The binder covered a surface with two distinct parts: a hydrophobic patch formed by helices and, beside it, the exposed edge of a β-strand. This surface belongs to a peptidase M1 membrane alanine aminopeptidase domain-containing protein from Sphingomonas. All structures and outcomes described here are computational predictions, and none was checked at the bench.

Target sequence: MGWRGATPGKLINDGGVRPGEIVLNFEGEGLLERNERAERRTRWFIAHEMAHFWLGSEGVAYSAPSDAWITEGGAEMMAYTLLADADHEYVIGELQRAVDDCVKLGTKPIAQAADRHESRVFYACGTVFALAASGVARRHGGSNFFDFINPLLTRHQADRRLGGTEWLDYFDGLNDDKHAGDVMRAMIQRGSSQPLKDVETILKPGNVPLTVTGNTLMLSSAAI

Starting minibinder, 93 residues: SVSQEDAFRDLFDAIIEAVVYFAVIEPAPRKPDRATISISLRIDQPGMWKLSSSDRYPASRGEDDPVMKGVRRALRKRRDYNPEEEKKFRHSS

At the outset, the binder's first helix laid Phe8, Leu11, Phe12 and Ile15 against the patch, which included target Ile46, Met50, Trp54 and Leu82. Its first strand paired with the target backbone from Gly20 to Phe26. Each variant was made from the best design so far, called the parent, and compared with it. All mutations were in the binder.

The first variant combined p.Glu5Asp with p.Asp33Glu, and predicted binding was reduced. In the first helix, Asp5 kept the glutamate's hydrogen bond to target Asn144 and its packing against target Phe146. Loop residue 33 only grazed the target in either form. The binder shifted, but these contacts offered no clear explanation, and neither mutation could be blamed alone.

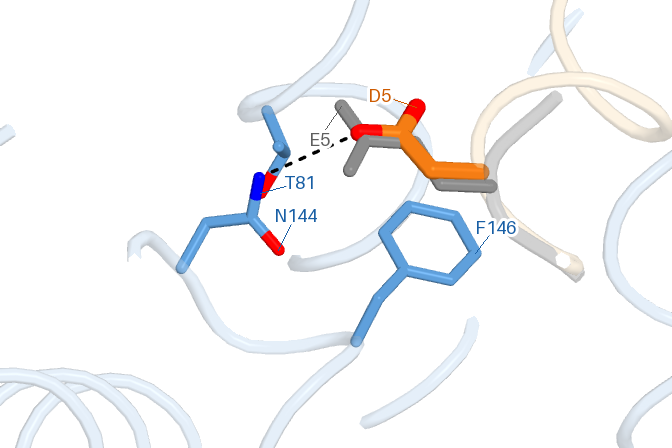
The p.Glu5Asp site, with the old side chain in gray, the new one in orange, and target Thr81, Asn144 and Phe146 in blue. Each close-up shows one of several predicted models, with close polar atoms joined by dashes; the text goes by what most predictions agree on, which may be fewer bonds.

Reversing the charge with p.Glu5Arg left predicted binding unchanged. Arginine gave up the bond to target Asn144 but still lay against target Phe146, and it reached the backbone of target Thr81 and formed a salt bridge with target Asp85. One set of polar partners had apparently been traded for another of similar worth.

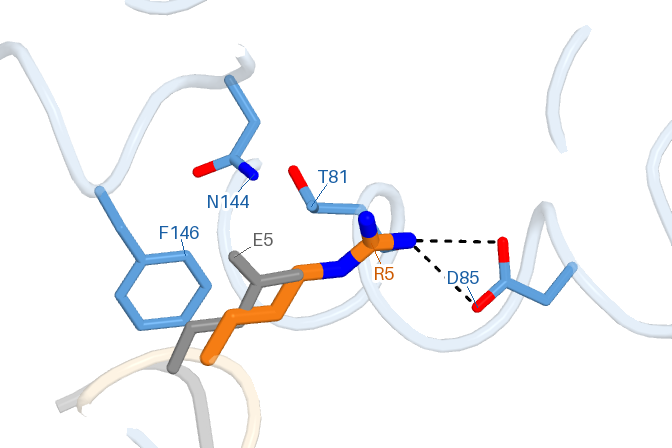
The p.Glu5Arg mutation beside target Thr81, Asp85, Asn144 and Phe146.

With p.Arg34Asn and p.Ala35Val together, predicted binding stayed level with the parent. Loop residue 34 remained at the fringe of the interface. At the start of the first strand, valine rested against target Leu32, whereas alanine had made only glancing contacts. The binder moved, and the added hydrophobic contact brought no net benefit in this pairing.

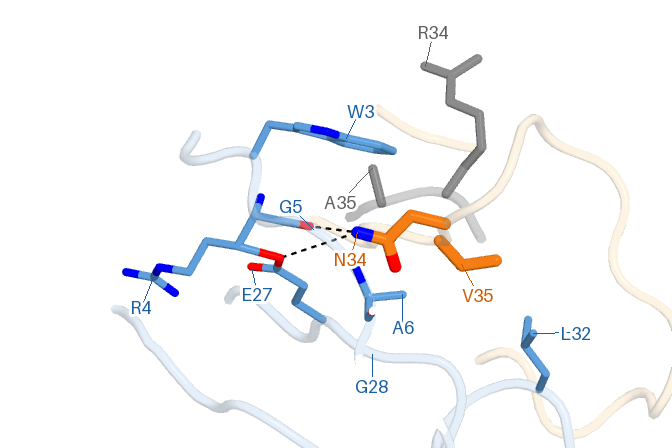
The p.Arg34Asn and p.Ala35Val mutations with target Trp3, Arg4, Gly5, Ala6, Glu27, Gly28 and Leu32.

In the second strand, p.Asp55Ser made no appreciable difference to predicted binding. Aspartate had formed a salt bridge with target Arg4, and serine found no lasting partner. The bridge probably contributed little, as is common when charged groups can be satisfied almost as well by water.

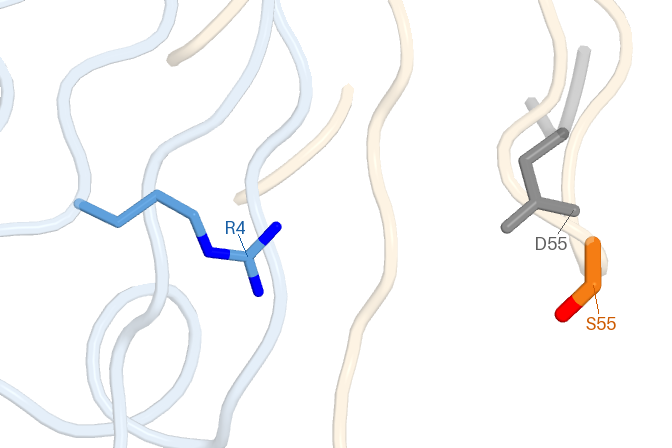
The p.Asp55Ser mutation and target Arg4.

Pairing p.Ser38Asn with p.Arg78Val left predicted binding unchanged. Strand residue 38 lost its hydrogen bond to target Asn25. In the second helix, Arg78 had bonded to the backbone of target Phe53 and Glu58 and leaned on target Phe53 and Trp54, and valine did none of this. These interactions looked substantial, yet seemed dispensable in this parent.

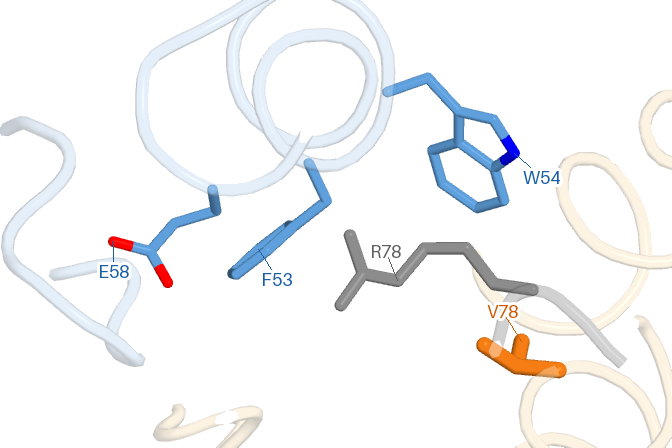
The p.Arg78Val mutation with target Phe53, Trp54 and Glu58.

When p.Arg78Val was made alone, predicted binding again matched the parent. The short valine made no stable contact with the target, supporting the inference that the arginine's hydrogen bonds and packing had added little overall.

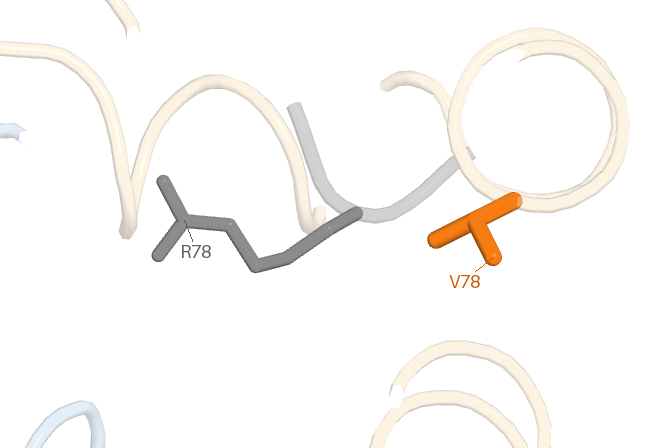
The p.Arg78Val site, with the parent superimposed on the variant's pose.

The p.Glu5Lys variant was on a par with the parent in predicted binding. Much like arginine, lysine dropped the bond to target Asn144, lay along target Thr81 and Phe146, and paired with target Asp85. Position 5 thus accepted a long side chain of either charge.

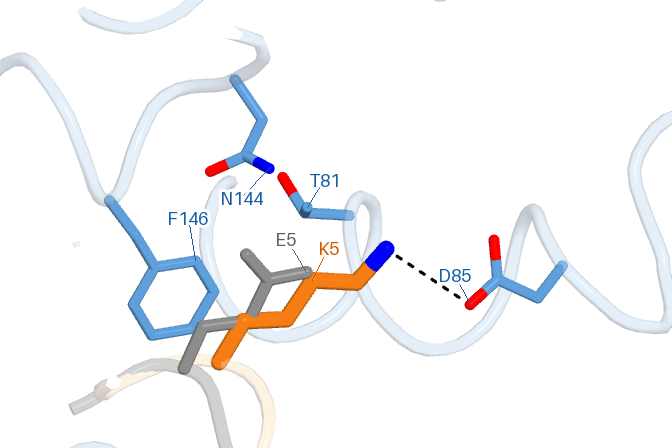
The p.Glu5Lys mutation beside target Thr81, Asp85, Asn144 and Phe146.

Shortening the same residue with p.Glu5Ser reduced predicted binding. Serine still touched target Phe146 but had no polar partner to replace target Asn144. Binder Gln4 also left target Trp54, and binder Pro83 left target Thr154. Taken with the aspartate, arginine and lysine variants, this suggested that reach mattered more than charge here.

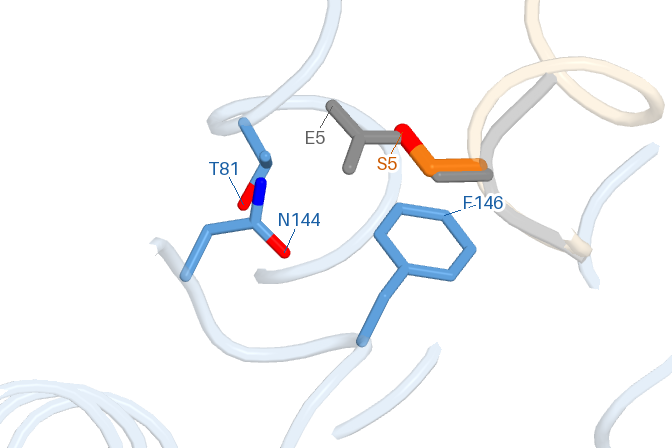
The p.Glu5Ser mutation with target Thr81, Asn144 and Phe146.

The next variant carried p.Val24Glu and p.Ala35Val, and predicted binding was improved. Residue 24, in the first helix, had no stable target contact before or after. Val35, unlike the loosely placed alanine, formed a backbone hydrogen bond with target Phe26, originally the partner of binder Ile37. This implied that the strand pairing had slid by two residues, and at the other end binder Ile43 came away from target Gly20. Valine favors strand conformations and may have supported the new register, but it had brought no gain alongside p.Arg34Asn, so neither mutation could take sole credit. Both were carried forward.

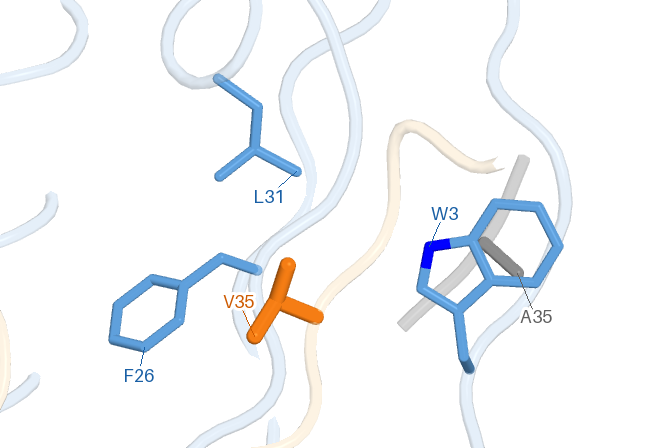
The p.Ala35Val mutation near target Trp3, Phe26 and Leu31, with the parent superimposed on the variant's pose.

At the far end of that strand, p.Ile43Arg improved predicted binding. Isoleucine had been left without a partner, and arginine merely brushed target Glu58. The more telling changes came nearby as the binder resettled: its Pro46 met target Gln157, its Gly47 backbone bonded to target Trp54, and its Trp49 bonded to the backbone of target Phe53. The benefit was therefore probably indirect, arising from the placement of the following loop and strand. This variant became the parent.

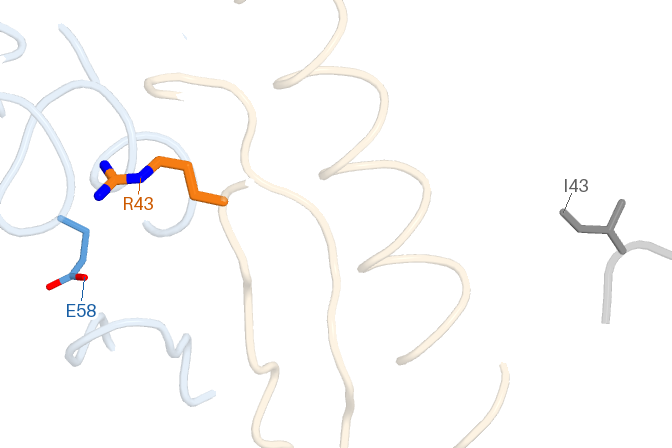
The p.Ile43Arg mutation and target Glu58, with the parent overlaid on the variant's pose.

With p.Trp49Leu, in the second strand, predicted binding was sharply reduced. Tryptophan had nestled against target Phe53, Trp54 and Glu58 while hydrogen bonding to the target backbone. Leucine, which is smaller and has no side-chain donor, held none of these contacts, and those just gained by binder Pro46 and Gly47 disappeared too. The indole ring appeared to anchor this whole region.

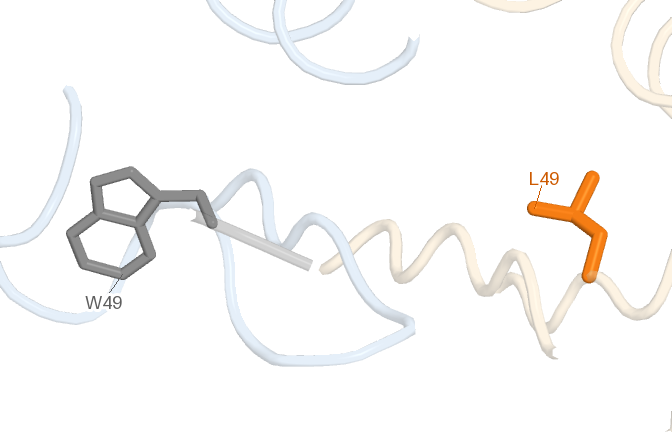
The p.Trp49Leu site, with the parent overlaid on the variant's pose.

Combining p.Val35Thr and p.Ser38Asn greatly reduced predicted binding. Residue 35 lost its backbone bond to target Phe26, and residue 38 lost the hydrogen bond that serine made to target Glu21 in this parent. Binder Ile37 moved from target Leu24 back to target Phe26, suggesting a return to the original register. The mutations were not tested separately, and the earlier tolerance of p.Ser38Asn did not clear it, because its surroundings had since changed.

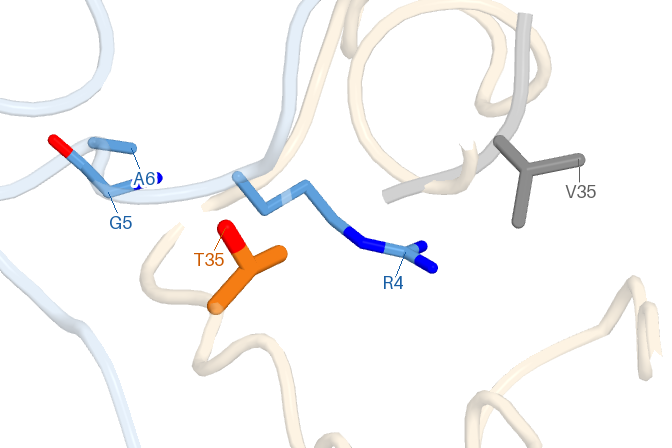
The p.Val35Thr mutation near target Arg4, Gly5 and Ala6, with the parent superimposed on the variant's pose.

Introducing p.Ala23Leu with p.Ser40Ile improved predicted binding. From the first helix, Leu23 reached target Phe26 and Leu31, where alanine had made no lasting contact. On the strand, Ile40 lay against target Glu21, which serine had only skimmed. Binder Val19, Val71 and Leu75 also gained contacts, although others were lost, including a salt bridge from binder Arg34 to target Asp14. Broader hydrophobic packing was a plausible cause, with each mutation's share unknown. Both were kept in the new parent.

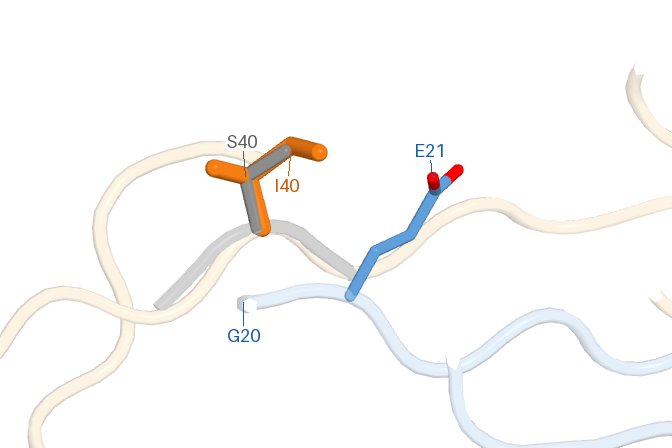
The p.Ser40Ile mutation beside target Gly20 and Glu21.

After p.Leu11Val and p.Leu41Val were made together, predicted binding was strongly reduced. Val11 still touched target Met50 and Trp54. Val41 kept its backbone bond to target Gly20 and its contact with target Phe53, but no longer reached target Ile22. The shorter side chains may have loosened the packing, and valine is also less suited to a helix than leucine. The modest contact changes did not fully explain so large a loss.

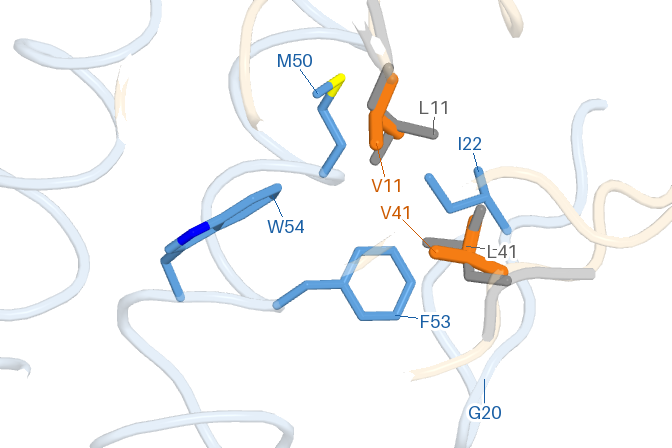
The p.Leu11Val and p.Leu41Val mutations among target Gly20, Ile22, Met50, Phe53 and Trp54.

The loop mutation p.Asp80Asn left predicted binding where it was. Although the binder shifted, neither side chain engaged the target consistently, so the charge presumably mattered little.

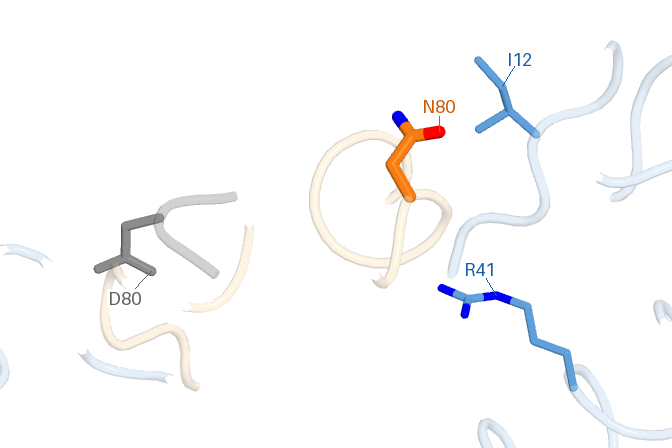
The p.Asp80Asn mutation with target Ile12 and Arg41, the parent being overlaid on the variant's pose.

In a variant bearing p.Trp49Leu and p.His91Arg, predicted binding was severely reduced. Loop residue 91 had no stable target contact in either form, while Leu49 again lost the tryptophan's hold on target Phe53, Trp54 and Glu58. New contacts from binder Arg43 to target Glu58 and Arg160 did not compensate. Since p.Trp49Leu alone had also caused a large drop, it was the likely cause.

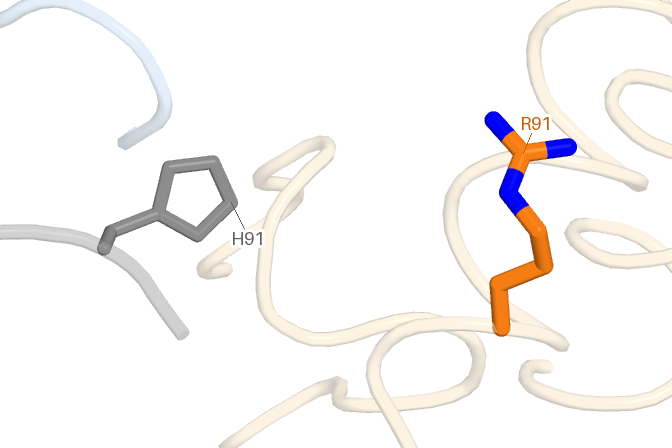
The p.His91Arg site, with the parent superimposed on the variant's pose.

On the first strand, p.Thr36Ile left predicted binding essentially unchanged. Isoleucine lacks the hydroxyl group that let threonine bond to target Asn25, and it only grazed that stretch of the target. Binder Arg34 picked up a hydrogen bond to the same asparagine, which may have offset the loss. The parent was retained.

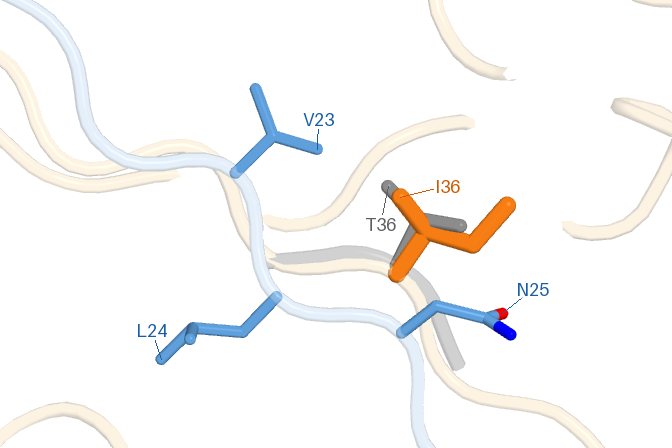
The p.Thr36Ile mutation beside target Val23, Leu24 and Asn25.

The best design overall carried p.Ala23Leu, p.Val24Glu, p.Ala35Val, p.Ser40Ile and p.Ile43Arg. Its predicted binding was greatly improved over the starting design, and its interface was modelled with confidence.

Final sequence: SVSQEDAFRDLFDAIIEAVVYFLEIEPAPRKPDRVTISIILRRDQPGMWKLSSSDRYPASRGEDDPVMKGVRRALRKRRDYNPEEEKKFRHSS

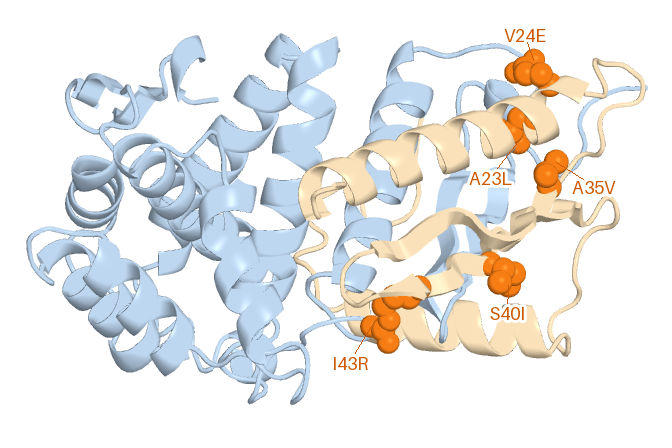
The whole final complex, with the target in pale blue, the binder in pale orange, and side chains that differ from the start as orange spheres.

Against this target, the predictions favored a binder that filled the helical patch with large hydrophobic side chains: Phe8, Leu11, Phe12 and Ile15, gathered around target Met50. They also favored a strand pairing binder Val35, Ile37, Ile39 and Leu41 with target Phe26, Leu24, Ile22 and Gly20, respectively, a register that arrived with binder Glu24 and Val35. The clearest single requirement was binder Trp49, offering both a broad ring and a hydrogen bond donor beside target Phe53 and Trp54. Arginine was preferred to isoleucine at binder position 43, and the hydrophobic pair Leu23 and Ile40 to their smaller predecessors. Binder position 5 did best with a long charged side chain of either sign.

The changes to avoid, according to the predictions, were leucine at binder position 49, a short residue at position 5, valines at both 11 and 41, and threonine at 35 combined with asparagine at 38. Polar side chains at binder positions 36, 55, 78 and 80 could be exchanged with little predicted effect in the parents tested.